# Editing a minibinder against an archaeal MIP18 family-like protein

The target is a MIP18 family-like domain-containing protein from unclassified Euryarchaeota, and the sequence used here may be a single domain of it. The binding site spans helices and neighbouring loops, with hydrophobic side chains among polar and charged ones.

Target sequence: MSRKKVSVQRRLASLIQKWEDPHGVPLTDMIQKLDIDDDARVHIGIQPSRPHCACCLFDLESLQNRIRETKGVLSVQITVFGVPDAERWTRALSN

Starting minibinder, 85 residues: MTTIEVSRRQARVMRKYLHAAPRVQRALAEAPEDPNGDYLYVELPDNDAEFLLKLFRDYIRDYSEEEDEDTVDELIRVFSAAVNN

Computed backbone of the complex, before any changes:
């Protein structure tokens, strides 16, 4: 395991523990999968707390930007699960 | 920073559909008005403005109430002009 991957994991764990969505739901309750590869590419699977919530989608973009700005992170992609039109959410978060 | 010039009706739609987005609500609350009170000058980080264009165009428009559809279309044009120069 690379030293960069371990450092990134530690920094992301701190950020994730503190993050709440707009309705006060901890991010840790919404994460379905989290993968950080050896190049520090971050992939997060998230089930939002509410369907049909534009504010929640805006918050996920904020989270994605905050992860992207974290020291050592090469890239980040959030994939949305478990809500109507989850693919539309994922597409909005994709660059 | 990106500045959008929005009418009172456009600002109301932003407050309605983004009510739980604190950075947007703060930007609306702090926005100065023009001398006639017809418009607000909302200042947003560039990344927020870019994503709000996508959010209105690709998500909110499809779920907006019928009464708001024209105003949502107006906001898409306002954000597009501001983001693209």
């Amino acid at each position: 395991m690379s030293r960069k991957k371990v450092s990134v994991q530690r920094r992301l764990a701190s950020l994730i523990q503190k993050w709440e969505d707009p309705h006060g739901v901890p991010l840790t309750d919404m994460i379905q999968k989290l993968d950080i590869d050896d190049d520090a590419r971050v992939h997060i699977g998230i089930q939002p707390s509410r369907p049909h919530c534009a504010c929640c989608l805006f918050d996920l973009e904020s989270l994605q930007n905050r992860i992207r700005e974290t020291k050592g992170v090469l890239s980040v992609q959030i994939t949305v699960f478990g809500v109507p039109d989850a693919e539309r959410w994922t597409r909005a978060l994709s660059n | 920073m990106t500045t959008i010039e929005v009418s009172r009706r456009q600002a109301r739609v932003m407050r309605k559909y983004l009510h739980a987005a604190p950075r947007v609500q703060r930007a609306l609350a702090e926005a100065p008005e023009d001398p006639n009170g017809d418009y607000l000058y909302v200042e947003l980080p560039d990344n927020d403005a870019e994503f709000l264009l996508k959010l209105f165009r690709d998500y909110i428009r499809d779920y907006s109430e019928e009464e708001d559809e024209d105003t949502v279309d107006e906001l898409i044009r306002v954000f597009s002009a501001a983001v693209n120069n």

All structures and outcomes here are predictions from a structural model, unverified by experiment.

In the starting design, the binder's third helix lies against target A54, L57, F58, R88, W89 and A92. Binder residues around the start of the second helix meet target C55, F58 and S62, and the loop after the third helix reaches target H52, D85 and R88. Each candidate is made from, and compared with, the best design so far, called the template.

## D48S

Binder D48, in the third helix, rests against target F58. Scoring of D48S places its predicted binding far below the template's, and the edit is dropped. The model finds no reliable bound arrangement, so there are no new contacts to inspect. Serine may be too short to cover the edge of the target's ring, or the lost charge may matter.

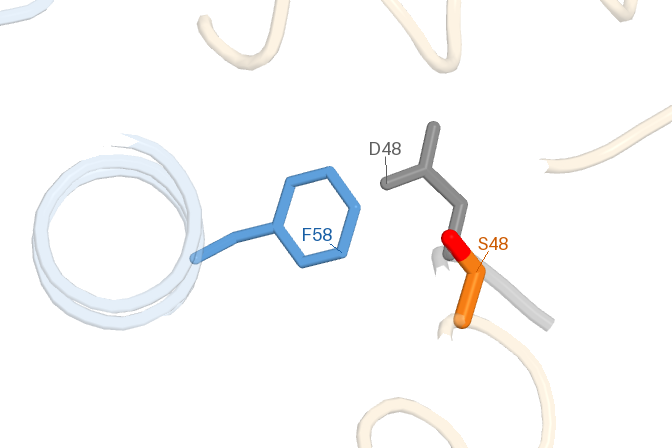
D48S beside target F58, with the old side chain gray, the new one orange and the target's residues blue. Here and below, any dashes link polar atoms that lie close in one sampled model; the description keeps to bonds found in a majority of the models.

## L55K + Y63D

Binder L55 sits in the third helix against target A54, L57 and F58, while binder Y63, in the following loop, touches target H52 and hydrogen-bonds to target D85. The computed verdict is strongly destabilizing for binding, and the template stands. The candidate cannot be placed with confidence. Burying a lysine among hydrophobic residues is a plausible cause, though its effect cannot be separated from that of Y63D.

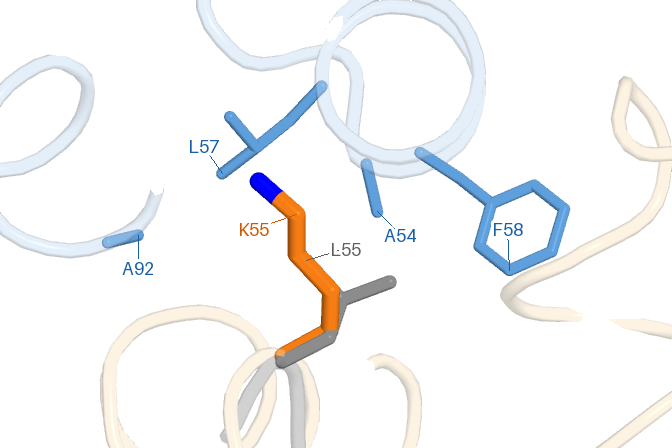
L55K laid onto the earlier design's pose, with target A54, L57, F58 and A92.

## A21W + V24K + N47K + D48V

Binder A21 in a loop, V24 in the second helix and D48 in the third all touch target F58, while binder N47 has no lasting contact. In this candidate, predicted recognition of the target is far poorer, so none of the edits is kept. No dependable complex emerges. A bulky tryptophan and a charged lysine may spoil the space that receives the target's ring, but any of the edits could contribute.

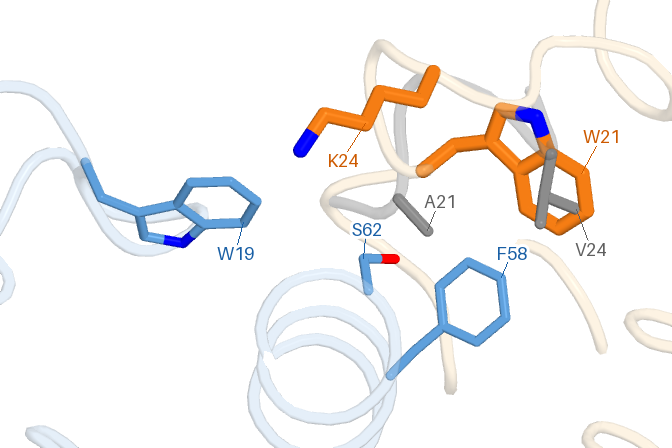
A21W and V24K with target W19, F58 and S62.

## F51W + Y63R

Binder F51, in the third helix, lies against target L57, F58, E61 and A92, and binder Y63 meets target H52 and D85. Modelled binding for this pair falls far below that of the template, which is retained. The binder's position becomes uncertain. Tryptophan may be too large for the phenylalanine's space, and the new arginine may be repelled by target R88.

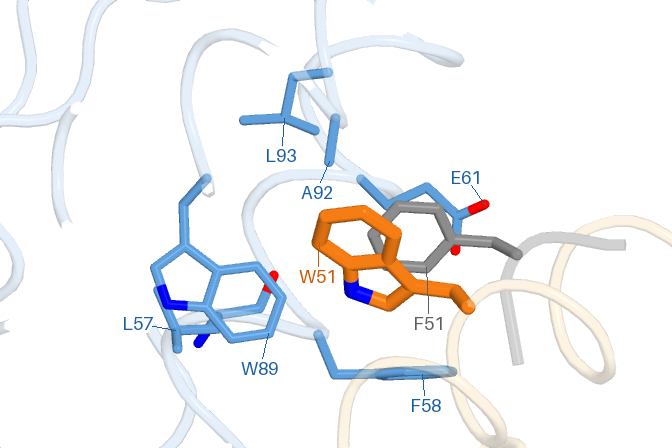
F51W among target L57, F58, E61, W89, A92 and L93.

## Y59F

Binder Y59, late in the third helix, sits among target H52, A54, L57, R88 and W89 and hydrogen-bonds to the backbone of target C53. The edit is predicted to be strongly stabilizing for binding, and this candidate becomes the template.

Binder F59 keeps the same neighbours and now packs against target C53 in place of the hydrogen bond. Only a hydroxyl has been removed, which suggests that its bond does not repay the cost of taking a polar group out of water and fitting it into this pocket.

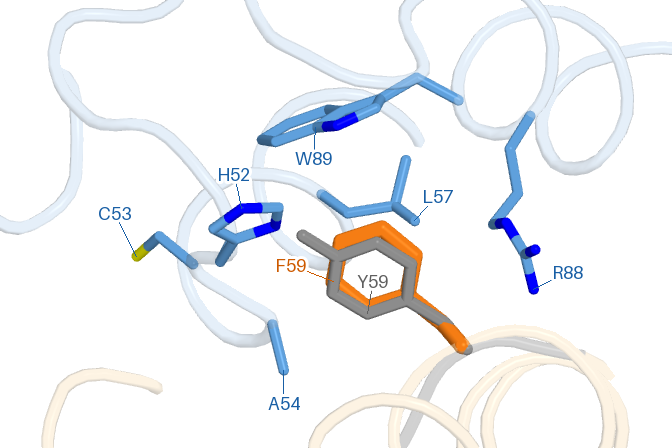
Y59F among target H52, C53, A54, L57, R88 and W89.

## D58Q

Binder D58, in the third helix, hydrogen-bonds through its backbone to target R88. With D58Q, recognition of the target is expected to be poorer, so aspartate stays. The backbone bond survives, and the contacts do not explain the loss. One possibility is that the negative charge helps through longer-range attraction to the target's arginine.

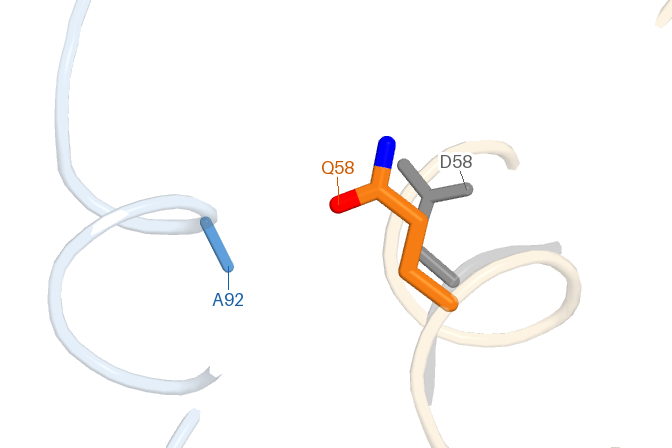
D58Q with target A92.

## A20D + A21M + V24L + Y63I

Binder loop residue A20 touches target C55, binder A21 and V24 touch target F58, and binder Y63 meets target H52 and D85. Scoring puts this candidate far below the template in predicted binding, and it is set aside. The model gives no trustworthy pose. Larger side chains at binder positions 20, 21 and 24 may crowd a close approach to the target, while isoleucine at 63 cannot make a side-chain hydrogen bond.

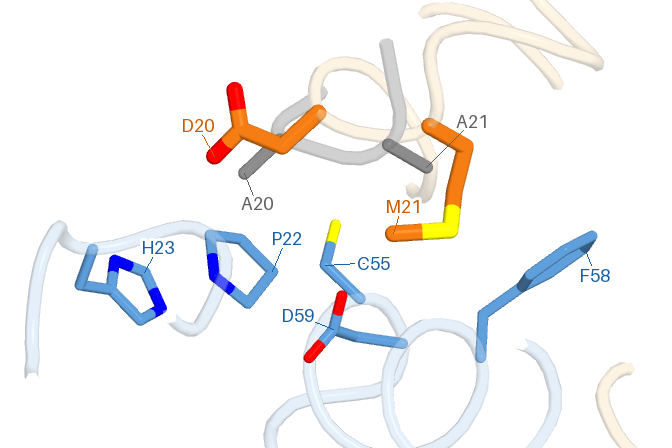
A20D and A21M with target P22, H23, C55, F58 and D59.

## L18F + Q25M + N47D + E69R

Binder loop residue L18 only grazes target A54 and C55, and binder Q25, N47 and E69, all in helices, make no persistent contact. The computed verdict is roughly neutral for binding, and the template is unchanged. Binder F18 now packs against target A54, while binder L55 loses its contact with that residue. The gain and loss may offset each other, and the other edited positions remain outside the interface.

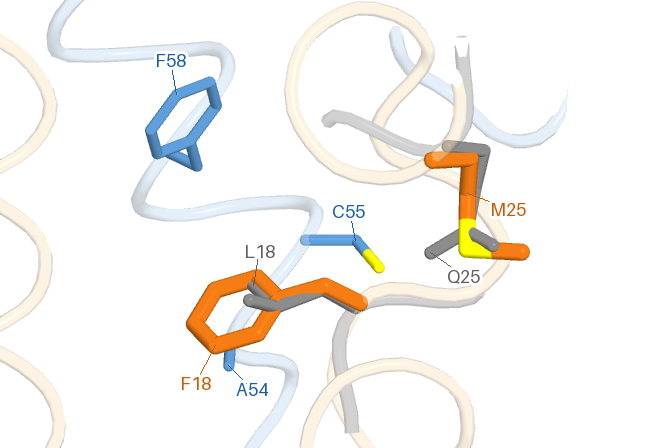
L18F and Q25M with target A54, C55 and F58.

## D48E + K54E

In the third helix, binder D48 touches target F58, and binder K54 lies against target A92 and hydrogen-bonds to its backbone. Modelled recognition is far poorer in this candidate, and both edits are discarded. No well-defined complex is found. Glutamate cannot replace lysine as a hydrogen-bond donor and may be repelled by target E61. The extra length at binder position 48 could also be at fault.

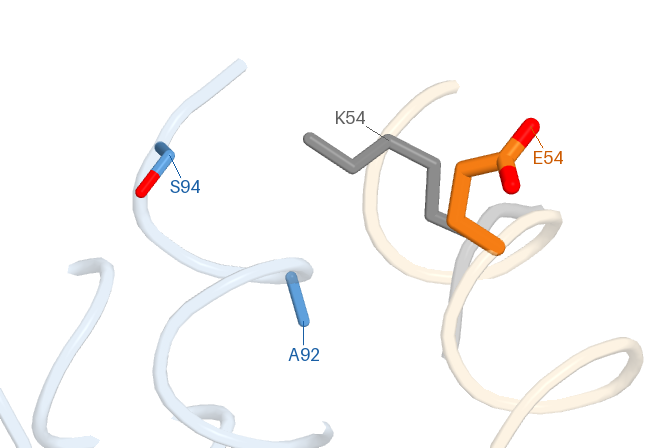
K54E with target A92 and S94.

## Y17L + Y63Q

Binder Y17, in the first helix, brushes target A54 and C55, and binder Y63 packs against target H52 while hydrogen-bonding to target D85. Scoring places the pair above the template in predicted binding, and both edits are carried forward.

Binder L17 remains at the margin of the site. Binder Q63 gives up the bond to target D85 but both touches and hydrogen-bonds to target H52. A flexible amide is a good partner for histidine, making this a plausible source of the gain, although neither edit is tested alone.

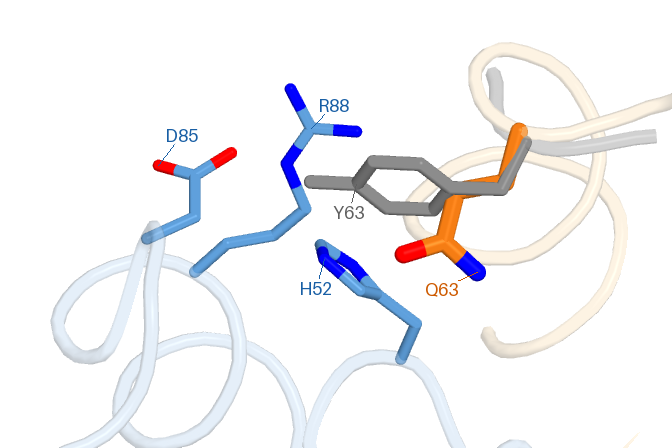
Y63Q with target H52, D85 and R88.

## L55I + Q63T

Binder L55 contacts target A54, L57 and F58, and binder Q63 bonds to target H52. The pair is computed to be destabilizing for binding and is not adopted. Binder I55 keeps target L57 and F58 but loses A54, and binder T63 has no stable contact. Threonine is probably too short to reach the histidine, and isoleucine's branch near the backbone may fit less well than leucine's shape.

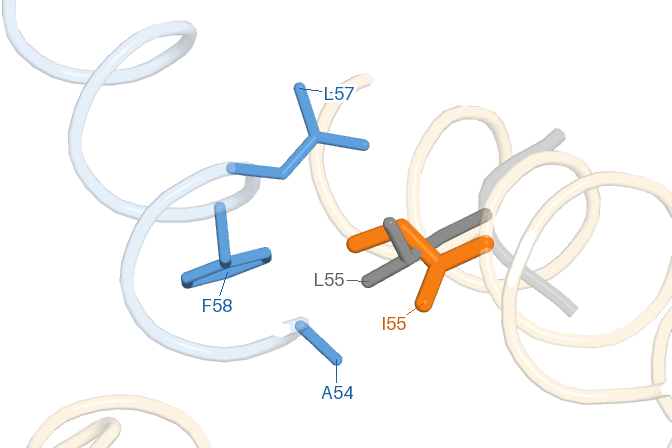
L55I with target A54, L57 and F58.

## F59W + Q63F

Binder F59 fills the pocket formed by target H52, C53, A54, L57, R88 and W89, next to the bond from binder Q63 to target H52. Predicted recognition is poorer with these edits, so the template holds.

Binder W59 gains a hydrogen bond to the backbone of target H52 but loses target C53. Binder F63 touches the histidine without bonding to it, and binder F51 loses target A92. The larger ring at 59 may shift the helix, and the missing amide at 63 may add to the cost.

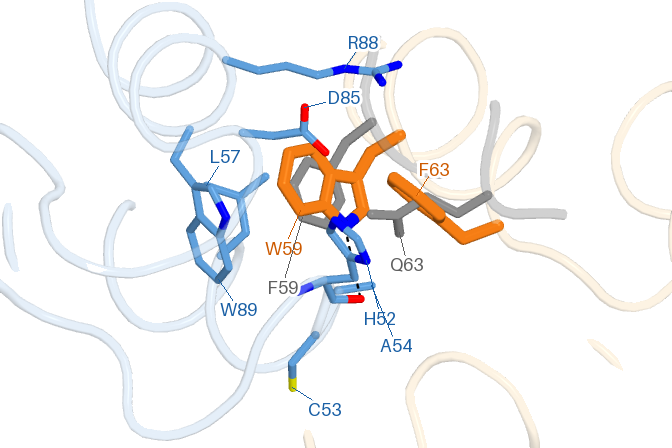
F59W and Q63F with target H52, C53, A54, L57, D85, R88 and W89.

## R23I + Q63S

Binder R23, in the second helix, lies against target F58 and hydrogen-bonds to target S62, while binder Q63 engages target H52. This candidate's modelled binding ranks far below the template's, and it is dropped. Neither new residue keeps a regular contact, and binder L55 loses target A54. The shorter side chains probably lack the reach to hold the polar edges of the site.

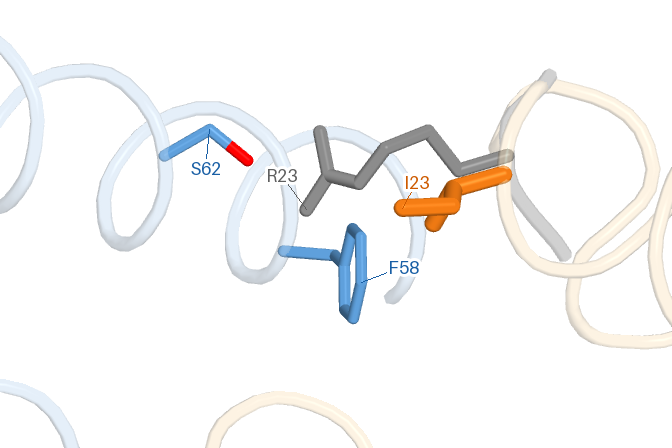
R23I with target F58 and S62.

## Y41F

Binder Y41 lies in the second strand and has no sustained contact with the target. The predicted verdict is about neutral for binding, and tyrosine stays. Binder F41 makes no steady contact either. The chemical change is the same as in Y59F, so the effect of removing a hydroxyl appears to depend on its surroundings.

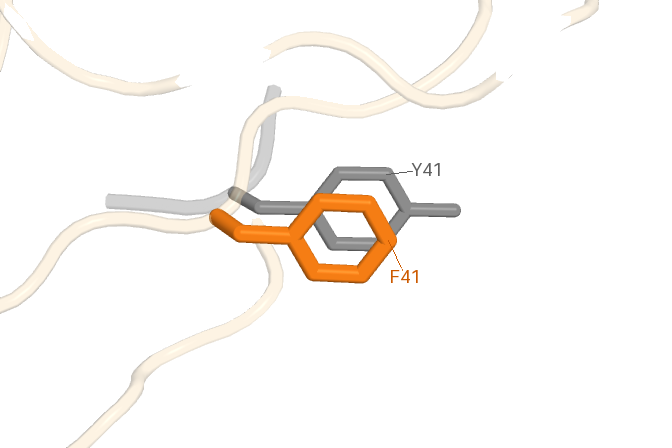
Y41F, with no target residue close enough to be drawn.

## L18F + V24I + F51G + Q63L

Binder L18 skims target C55, binder V24 touches target F58, binder F51 spans target L57, F58, E61 and A92, and binder Q63 bonds to target H52. Computed recognition is far poorer in this candidate, and the template is kept.

Binder G51 retains only a faint contact with target E61. Binder F18 reaches target A54, C55 and F58, binder I24 stays on target F58, and binder L63 touches target H52 and A54 without a hydrogen bond. Elsewhere, binder K54 trades target A92 for a salt bridge to target E61, binder L55 gains both of those residues, and binder A21 loses target F58. The added contacts apparently cannot replace a central aromatic ring and the bond to histidine. Glycine may also weaken the helix.

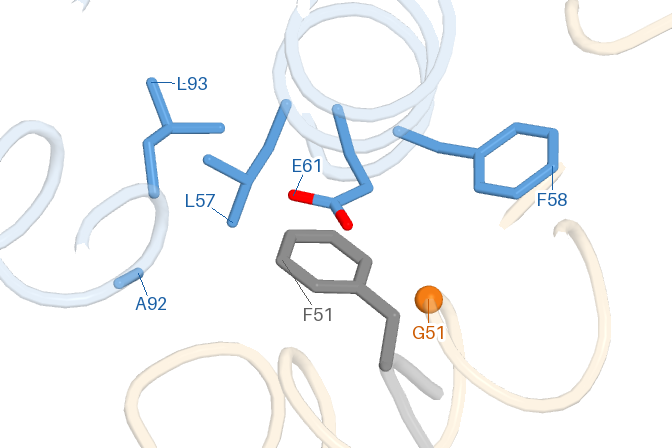
F51G with target L57, F58, E61, A92 and L93.

## F51K + Q63H

Binder F51 covers target L57, F58, E61 and A92, and binder Q63 pairs with target H52. These edits are predicted to be strongly destabilizing for binding, and neither is retained. The model settles on no convincing placement. Lysine could in principle pair with target E61, but it probably substitutes poorly for a ring on this mostly hydrophobic surface. The share due to Q63H is unknown.

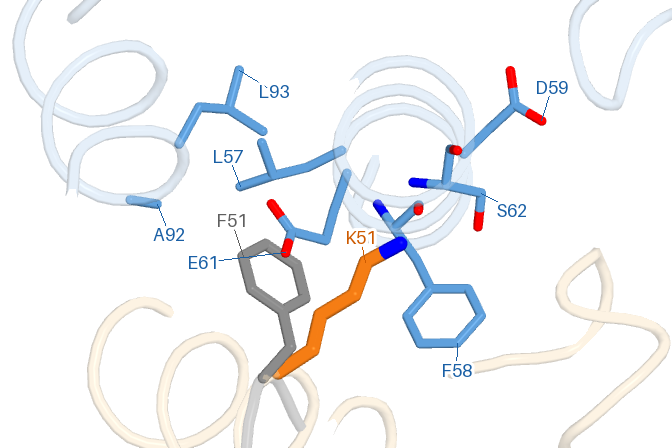
F51K laid onto the earlier design's pose, with target residues including L57, F58, E61 and A92.

## L17Y + P22R + Q25M + D62P

Binder L17, which reverts to tyrosine here, lightly touches target A54 and C55. Binder P22 and Q25, in the second helix, have no lasting contact, and binder loop residue D62 forms a salt bridge with target R88. Scoring places this candidate above the template in predicted binding, and all its edits are adopted.

Binder P62 packs against target R88 in place of the salt bridge. Binder Y17 remains marginal, and binder R22 and M25 stay outside the interface. The contacts do not clearly explain the gain. Proline may stiffen the loop that presents binder Q63, but no edit can be credited individually.

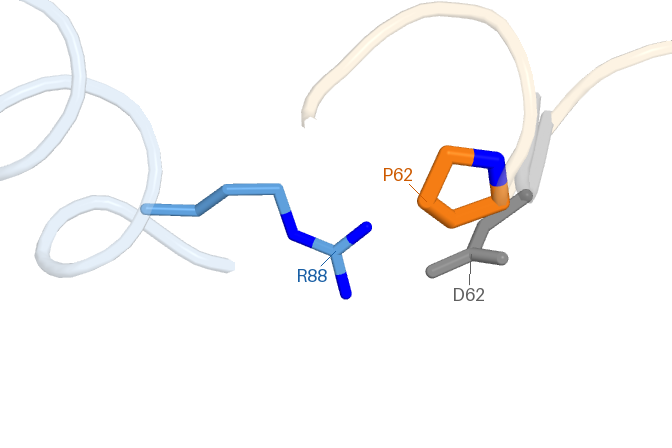
D62P with target R88.

## The resulting design: P22R + Q25M + Y59F + D62P + Y63Q

This template is the best design overall. Its predicted binding is far better than the starting design's, and its interface is modelled with confidence.

Final sequence: MTTIEVSRRQARVMRKYLHAARRVMRALAEAPEDPNGDYLYVELPDNDAEFLLKLFRDFIRPQSEEEDEDTVDELIRVFSAAVNN

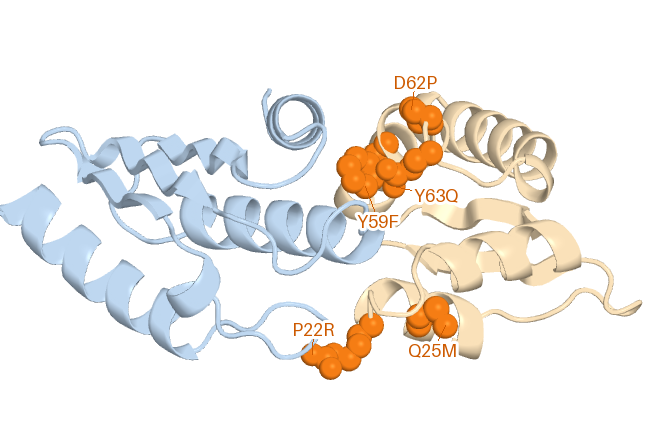
The whole final complex, with the target pale blue, the binder pale orange and the side chains that differ from the start as orange spheres.

## What this target wants from a binder

The predictions favor a hydrophobic helix face built on binder F51, L55 and F59, covering target A54, L57, F58, W89 and A92. The clearest evidence is at binder position 59, where phenylalanine does far better than tyrosine. Target F58 is further enclosed by binder A21, R23, V24, D48 and L52, and changing D48 to serine is enough to cause a large predicted loss.

At the edges, the predictions favor polar side chains with reach: binder R23 for target S62 and binder Q63 for target H52. Near target R88, aspartate is preferred to glutamine at binder position 58, whereas position 62 can give up its salt bridge and take proline. Binder positions 22, 25 and 41 appear tolerant of the changes tried.

The predictions disfavor lysine in the hydrophobic face, glycine at binder position 51, tryptophan at 51 or 59, added bulk or charge around 20, 21 and 24, and short side chains at 23 or 63. These warnings come from candidates with several edits, so they are less certain than the results of single edits.